The target is an HTH marR-type domain-containing protein from Pseudonocardiaceae.

Target sequence: MTASRVLVAVAARSLAAAGDVTLPQYRALVVLATRGPQRGIDLAEALGVNPSSATRLLDRLSRGGLIRRTRLRADRRAVRVALSPTGRQLVAEVTQRRRREVEQLMRALPAEQHQLVVTALHAIADAAGEAPERDLAVGLGW

Starting minibinder sequence: MSITLKKFLREAKESLETIKKLMAKGKSKAVDVLLRLLDLTQAYIEMRKGDASKEEKAKARKVFSDIANYVANWLSQ

Predicted complex (target, then binder):
């Protein structure tokens, strides 16, 4: 196995580190961890999604026990969202794992070759998001 | 849930601003720079899996590639 294949494999693992949650769910939890409790609409803006998409995301996180929601007294339609203890622990674990994996990549390379990590991330992003358009046009059922 | 091109571009702008601040603190922040690029990489992948047109996907790819190359160039200095 060439060194470039190893770098791509490790980088792919670091991108997949969210484990038990989807990437959008993980991003929501990170916003709550870094900014503290948010109104649902402020969280939607931070995530760059419309309010209805944010509501569905929050419902899933709540069912998973990762957030707590409370209604605000001033506006009963407004919802304050905060991490649960379980949600805070999950964010910490995923963040630590991702940091550790990046640190391992950096230690595996001399300083003058650290740019190869970026090349690996770029390759993974192209591969994971890429499906040849002509294959899609042939009527694949995906 | 998918992410739109407009929202990806906003994320990319914020990521680049954060990356530049980390770079200003020196190479001791290289891991933090890469972690921020990792976050942007994930946003880019999510944008590509969504409803975006071919033109929108190409634009997002160019923006992502420009930021990634900026980071790679900085790491190689």
């Amino acid at each position: 196995m060439t060194a470039s294949r190893v770098l791509v494999a490790v980088a792919a693992r670091s991108l997949a580190a969210a484990g038990d949650v989807t990437l959008p769910q993980y991003r929501a939890l990170v916003v709550l961890a870094t900014r503290g409790p948010q109104r649902g609409i402020d969280l939607a803006e931070a995530l760059g999604v419309n309010p209805s998409s944010a509501t569905r995301l929050l419902d899933r996180l709540s069912r998973g026990g990762l957030i707590r929601r409370t209604r605000l007294r001033a506006d009963r339609r407004a919802v304050r969202v905060a991490l649960s203890p379980t949600g805070r622990q999950l964010v910490a674990e995923v963040t630590q794992r991702r940091r550790r994996e990046v640190e391992q990549l950096m230690r595996a390379l001399p300083a003058e070759q650290h740019q190869l990590v970026v090349t690996a991330l770029h390759a993974i992003a192209d591969a994971a998001g890429e499906a040849p358009e002509r294959d899609l046009a042939v009527g694949l059922g995906w | 849930m998918s992410i739109t091109l407009k929202k990806f571009l906003r994320e990319a702008k914020e990521s680049l601003e954060t990356i530049k601040k980390l770079m200003a603190k020196g190479k001791s922040k290289a891991v933090d720079v890469l972690l921020r690029l990792l976050d942007l990489t994930q946003a880019y992948i999510e944008m590509r899996k969504g409803d975006a047109s071919k033109e929108e996907k190409a634009k997002a790819r160019k923006v992502f590639s420009d930021i990634a190359n900026y980071v790679a160039n900085w790491l190689s200095q």

Every structure here is a computed model of binder and target together, and every binding outcome is a prediction from those models, not a measurement.

## Candidate 1

Q: What happens when the starting binder takes A43W and Y44K, neighbours in helix 2?

A: Predicted binding is greatly reduced. Originally, binder Ala43 grazes target Leu23 and Arg27, while binder Tyr44 rests against target Ala125. The mutant cannot be placed reliably, so its contacts are unknown. Added bulk at 43 or a charge replacing the ring at 44 could be responsible. The start remains the running best.

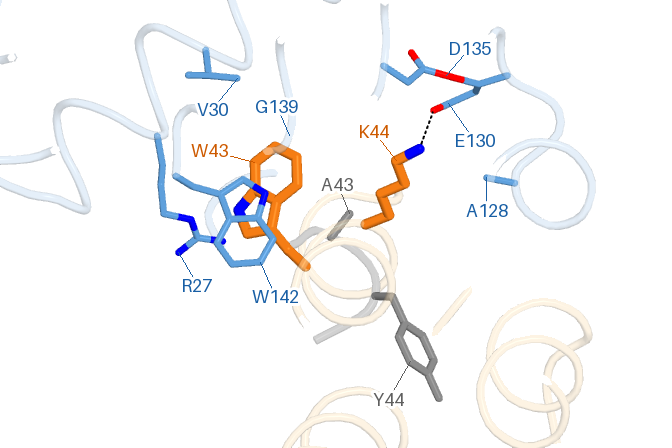
Y44K and A43W with target residues including Arg27, Ala128 and Glu130; old side chains are gray, new ones orange and target residues blue. In every panel, a dashed line is a polar contact in that particular model; the text counts only contacts that most of the models share.

## Candidate 2

Q: How does the binder fare with L38E and E46K in helix 2?

A: The pair is predicted to destabilize the complex severely, and is dropped. Binder Leu38 normally nestles among target Ser14, Leu15 and Leu121, and binder Glu46 meets target Leu23. No dependable arrangement emerges for the mutant. Burying a carboxylate between leucines is a plausible cost, though the charge reversal at 46 may contribute.

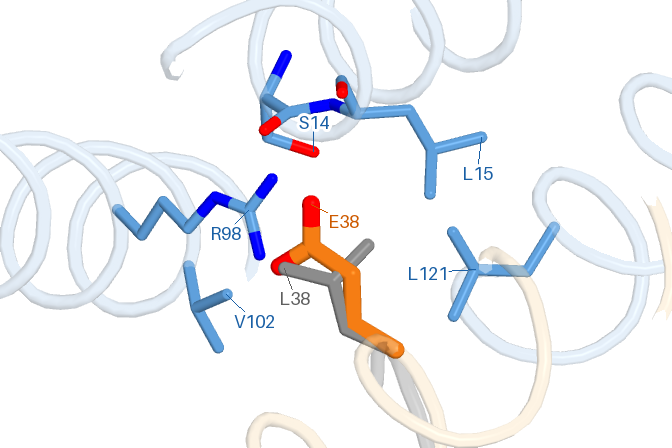
L38E, overlaid on the earlier design's pose, with target Ser14, Leu15, Arg98, Val102 and Leu121.

## Candidate 3

Q: What follows from E46W in helix 2 and S65K in helix 3?

A: Predicted binding is essentially unchanged. Despite its size, binder Trp46 only brushes target Leu23, which the glutamate lay against. Binder Lys65 trades the serine's hydrogen bond to target His122 for packing, and binder Arg61 adds packing with target Asp126. These small exchanges may cancel out, and neither mutation is kept.

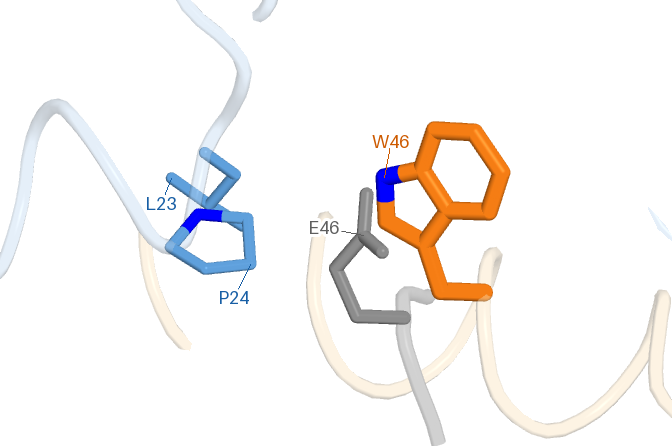
E46W with target Leu23 and Pro24.

## Candidate 4

Q: What is the effect of K7T in helix 1 with Q42Y in helix 2?

A: Predicted affinity stays about level. Binder Thr7 keeps the lysine's contact with target Gly48 and adds a hydrogen bond to its backbone. Binder Tyr42 lies against target Leu23 and Pro24, giving up the glutamine's hydrogen bonds to target Arg98 and the Leu15 backbone. Gains may offset losses here, and the start is still the running best.

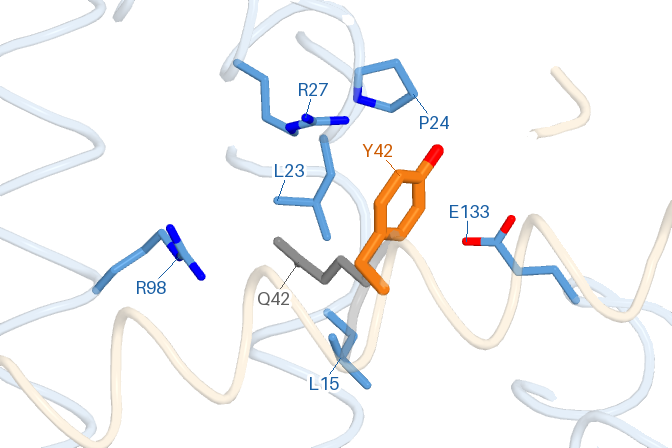
Q42Y with target residues including Leu15, Leu23, Pro24 and Arg98.

## Candidate 5

Q: How do T4E and K7A, both in helix 1, affect the complex?

A: They bring a large predicted gain, and this becomes the running best. Binder Thr4 had no lasting contact, and Glu4 only skims target Gly48. Where binder Lys7 pressed on that glycine, Ala7 lightly touches target residues Glu45 to Gly48.

Elsewhere, binder Ile3 settles onto target Gly48, Val49 and Asn50, while binder Thr41 and Gln42 let go of target Leu15. Removing the long lysine may let helix 1 sit more comfortably, but neither mutation is tested alone.

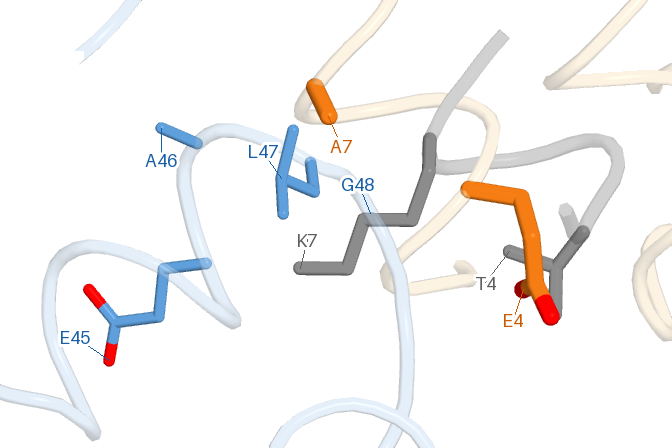
K7A and T4E with target Glu45, Ala46, Leu47 and Gly48.

## Candidate 6

Q: With T4E and K7A carried forward, what do E11W in helix 1 and L38W in helix 2 do?

A: Predicted affinity is much lower, so both are discarded. Binder position 11 swaps a faint contact with target Arg35 for faint ones with target Arg27 and Val31. Binder Trp38 leaves the leucine's site at target Ser14, Leu15 and Arg98 for target Ala11 and Ala12. The binder shifts, and its Leu75 loses target His114 and Gln115. This suggests that an indole is too large for the site at 38.

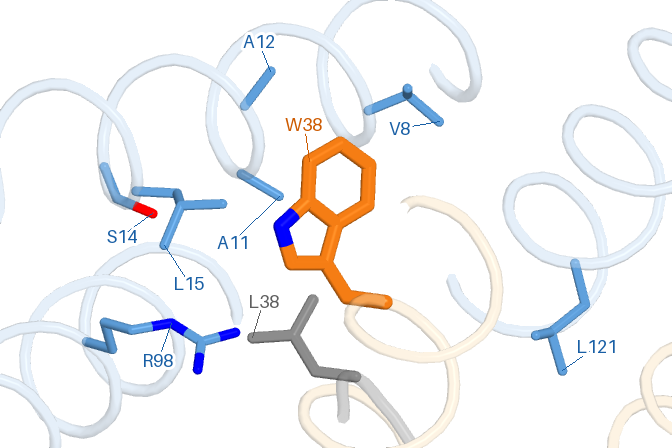
L38W with target residues including Ala11, Ala12, Ser14 and Leu15.

## Candidate 7

Q: What comes of pairing E4N in helix 1 with F64A in helix 3?

A: The result is a large predicted loss, and the running best stands. Binder Asn4 hydrogen-bonds to the backbone of target Gly48, which the glutamate only grazed, but binder Ile3 loses its packing. Binder Phe64 covered target His122 and Ala125, whereas Ala64 holds on to nothing. Losing that broad aromatic surface probably outweighs the new hydrogen bonds, although the changes around helix 1 may matter too.

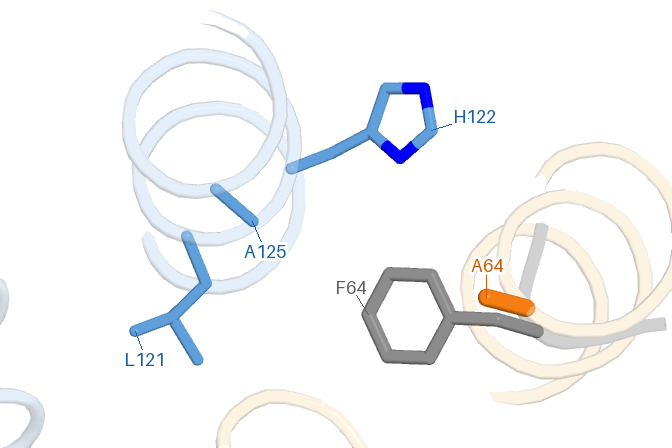
F64A with target Leu121, His122 and Ala125.

## Candidate 8

Q: How does the complex respond to V31E and L37I in helix 2?

A: Predicted binding is reduced, and neither is retained. Binder Val31 sat among target Arg99, Val102, Glu103 and Met106. Glutamate there forms a salt bridge with the arginine but also approaches the like charge of target Glu103. Binder Ile37 scarcely reaches target Leu121, whereas leucine engaged both it and target Val118. Repulsion and looser packing are both likely costs.

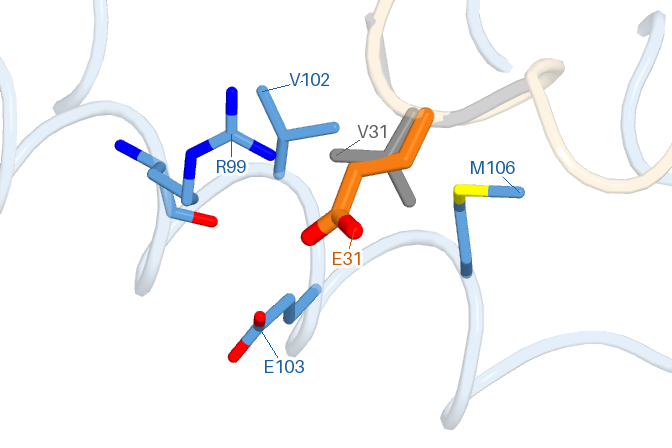
V31E with target Arg99, Val102, Glu103 and Met106.

## Candidate 9

Q: What happens with two tyrosines in helix 2, Q42Y and K49Y?

A: They are predicted to destabilize the complex greatly, and are set aside. In the running best, binder Gln42 hydrogen-bonds to target Arg98 and the Leu23 backbone, and binder Lys49 forms a salt bridge with target Glu133. The mutant has no trustworthy placement to explain the loss. Q42Y was tolerated in candidate 4, so K49Y, the pairing or the altered helix 1 may make the difference.

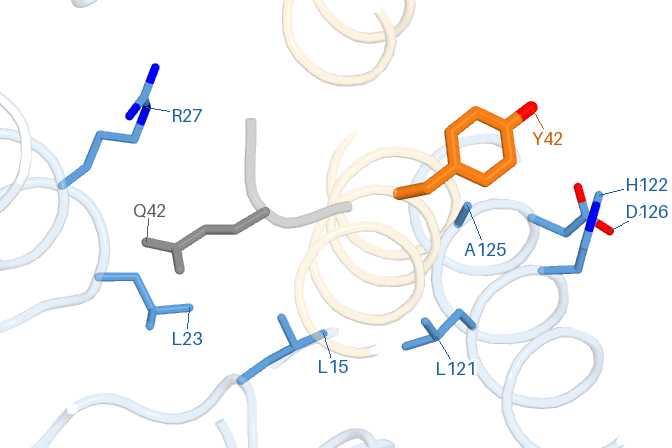
Q42Y, overlaid on the earlier design's pose, with target residues including Leu15, Leu23 and Arg27.

## Candidate 10

Q: Where do I3K in helix 1 and E46M in helix 2 leave the binder?

A: There is no clear predicted gain or loss, and the running best holds. Binder Lys3 meets target Gly48, Val49 and Asn50, as isoleucine did. Binder Met46 extends the glutamate's contact with target Pro24 to target Leu23 and Arg27. Other contacts come and go, including a lost salt bridge from binder Lys49 to target Glu133, perhaps balancing the extra packing.

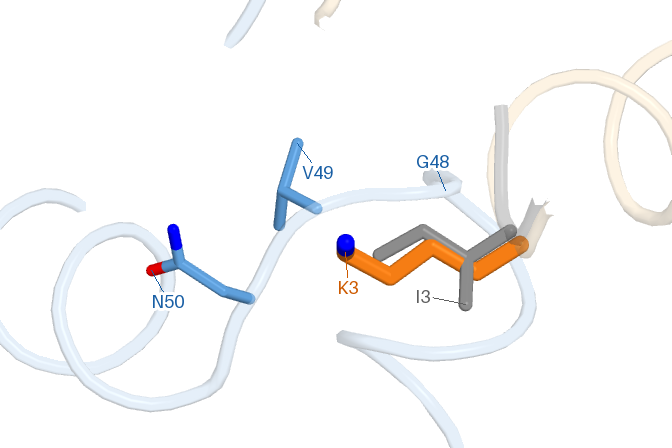
I3K with target Gly48, Val49 and Asn50.

## Candidate 11

Q: What do L37F and K49D in helix 2 do?

A: Predicted affinity is far lower, and both are dropped. Binder Phe37 retains the leucine's contact with target Leu121 but not with target Val118. Binder Asp49 cannot replace the lysine's salt bridge to target Glu133 and finds no stable partner. The binder moves, and its Ile45 leaves target Ala128. A poorly fitting ring, an acid near a target glutamate, or both could explain this.

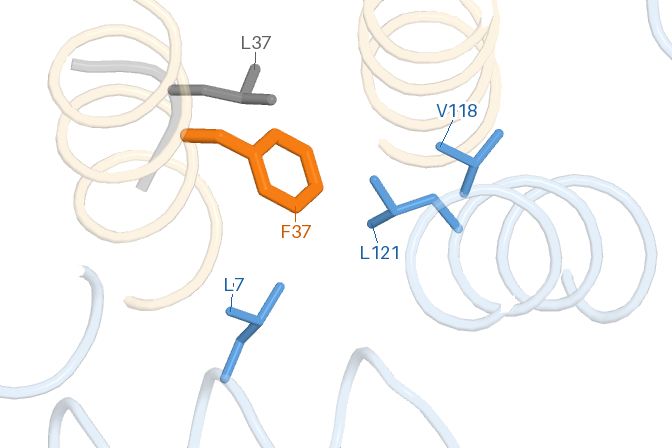
L37F with target Leu7, Val118 and Leu121.

## Candidate 12

Q: How does a candidate with T41Y and A43W in helix 2 compare?

A: Predicted binding is reduced, so the running best is unchanged. Both original residues made only light contact. Now binder Tyr41 lies on target Leu15, Ile124 and Ala125, and binder Trp43 on target Arg27, Val31, Ala46 and Leu47. However, binder Ile3, Leu38 and Lys49 lose target Asn50, Arg98 and Glu133, respectively. The large rings seem to win their contacts at the expense of the surrounding fit.

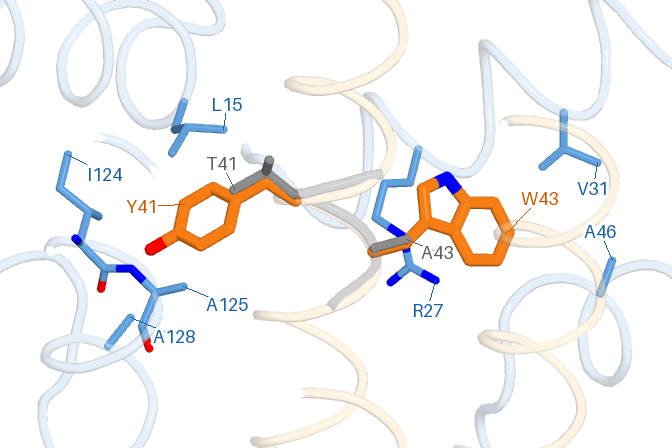
T41Y and A43W with target residues including Leu15, Arg27, Val31 and Ile124.

## Candidate 13

Q: What results from L38Q and I45W in helix 2?

A: Predicted affinity is about the same, and neither is carried forward. Binder Gln38 hydrogen-bonds to target Ser14 but lacks the leucine's packing with target Leu15 and Arg98. Binder Trp45 keeps the isoleucine's contact with target Ala128 and spreads over target Leu15, Ile124, Glu133 and Leu136. An uncharged polar residue of moderate size appears tolerable at 38, though the tryptophan may be compensating.

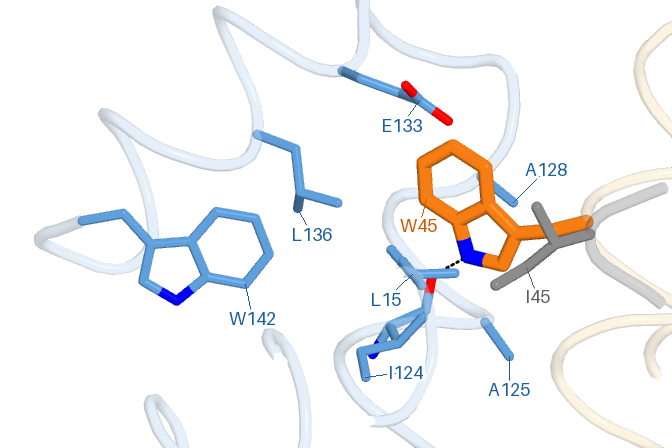
I45W with target residues including Leu15, Ile124, Ala128 and Leu136.

## Candidate 14

Q: What is the effect of E46M in helix 2 with A72Y in helix 3?

A: The pair is predicted to stabilize the complex, giving a new running best. Binder Met46 reaches beyond the glutamate's partner, target Pro24, to target Arg27 and Leu47. Binder Tyr72 keeps the alanine's contact with target Val118 and adds target Gln115. Wider packing plausibly outweighs the lost salt bridge between binder Lys49 and target Glu133. E46M brought no net change alongside I3K, which hints at a role for the tyrosine without isolating it.

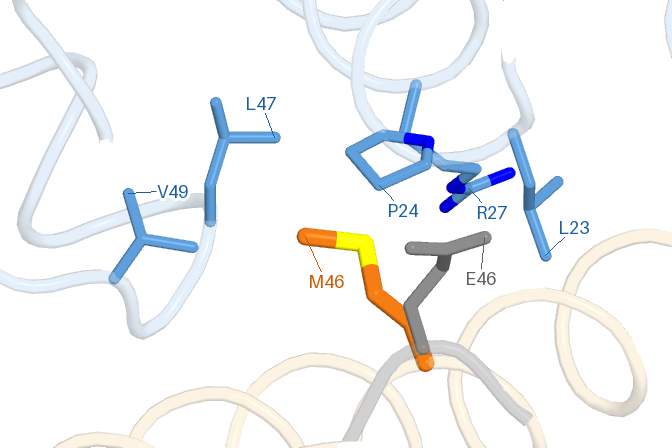
E46M with target Leu23, Pro24, Arg27, Leu47 and Val49.

## Candidate 15

Q: With E46M and A72Y now included, what follows from E4K in helix 1 and K49H in helix 2?

A: Predicted binding hardly moves, and neither is adopted. Binder Lys4 turns a glancing contact with target Gly48 into a hydrogen bond to its backbone. Binder position 49 leaves target Trp142 for target Ala128, Glu133 and Leu136, hydrogen-bonding to the alanine's backbone. Packing lost by binder Ile3 and Leu35 may offset these additions.

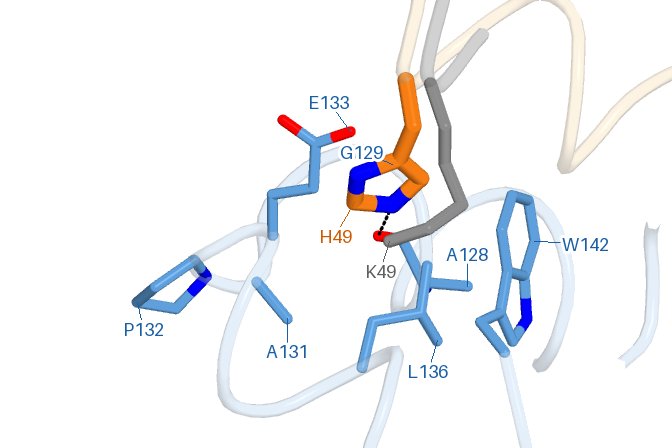
K49H with target residues including Ala128, Glu133, Leu136 and Trp142.

## Candidate 16

Q: How does the binder fare with I3V in helix 1 and L35P in helix 2?

A: A large predicted loss rules this candidate out. Binder Val3 abandons the isoleucine's site on target Gly48 to Asn50 and only grazes target Arg35. Binder Pro35 keeps the leucine's partners, target Arg99 and Val102, but exchanges target Arg98 for Glu103. The binder shifts, breaking salt bridges from its Glu11 and Asp32 to target Arg27 and Arg99. Proline lacks the amide hydrogen a helix needs, so distortion of helix 2 is a likely contributor.

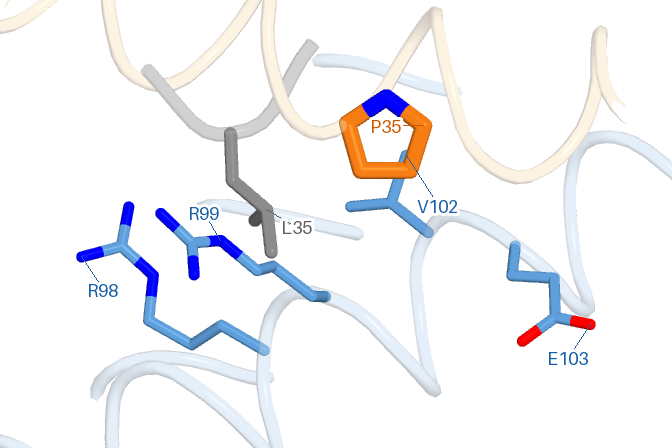
L35P with target Arg98, Arg99, Val102 and Glu103.

## Candidate 17

Q: What happens when E4K in helix 1 accompanies M46F in helix 2?

A: Predicted binding is practically unchanged, and the running best stays. Binder Lys4 again hydrogen-bonds to the backbone of target Gly48, while binder Ile3 loses target Asn50. Binder Phe46 covers target Pro24 and Arg27 as methionine did, with target Leu23 replacing Leu47. The two hydrophobic side chains seem to serve this patch similarly.

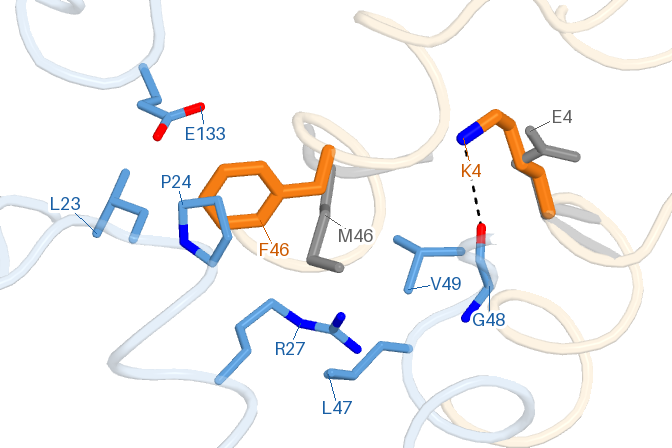
M46F and E4K with target residues including Leu23, Pro24, Arg27 and Gly48.

## Candidate 18

Q: What comes of I3H in helix 1 and L38I in helix 2?

A: Predicted affinity is higher, and both mutations are kept. Binder His3 merely brushes target Gly48, giving up the isoleucine's packing. Binder Ile38 retains target Ser14 and Arg98 and exchanges target Leu15 for Leu121. Nearby, binder Thr41 gains target Leu121, binder Gln42 settles against target Leu15, and binder Tyr44 hydrogen-bonds to target Asp126. The different branching at 38 may seat helix 2 more snugly, though the two mutations cannot be separated.

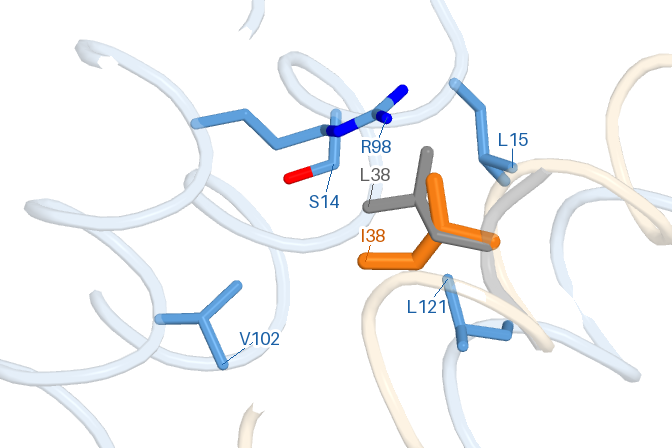
L38I with target Ser14, Leu15, Arg98, Val102 and Leu121.

## What the predictions favor

Candidate 18 is the best overall. It carries I3H, T4E, K7A, L38I, E46M and A72Y, and its predicted binding is greatly improved over the start, with a confidently modelled interface.

Final sequence: MSHELKAFLREAKESLETIKKLMAKGKSKAVDVLLRLIDLTQAYIMMRKGDASKEEKAKARKVFSDIANYVYNWLSQ

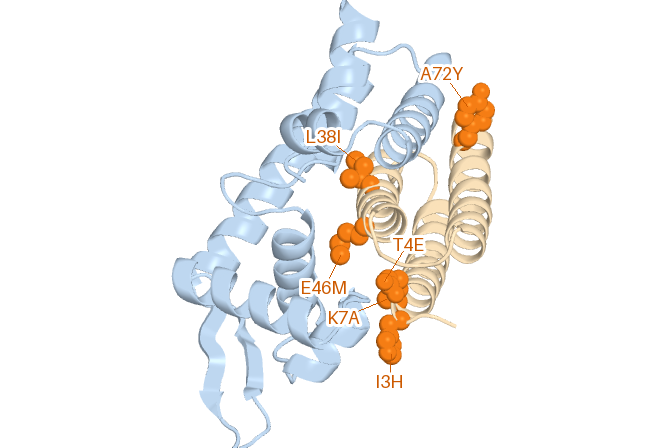
The whole final complex, with the target pale blue, the binder pale orange and side chains that differ from the start as orange spheres.

The predictions favor a hydrophobic face on binder helices 2 and 3. Binder Val31, Leu34 and Leu35 cover the target helix around Arg99 and Val102, while binder Leu37, Ile38 and Thr41 gather around target Leu121. Medium-sized, uncharged side chains suit these sites. Larger ones fit at binder Phe64 against target His122, Tyr72 against target Gln115 and Val118, and Met46 against target Leu23 and Pro24.

Around this face, the models favor complementary charges: binder Glu11, Glu14, Asp32 and Asp39 pair with target arginines, and binder Arg48 and Arg61 with target Glu130 and Asp126. In binder helix 1, they favor a small Ala7 together with Glu4.

The changes to avoid, each inferred from paired mutations, are acids at binder positions 31, 38 and 49, bulky rings at 37, 38 and 43, proline within helix 2, and loss of the ring at 64. Extra contacts alone do not ensure higher predicted affinity, especially when they disturb the packing and salt bridges already in place.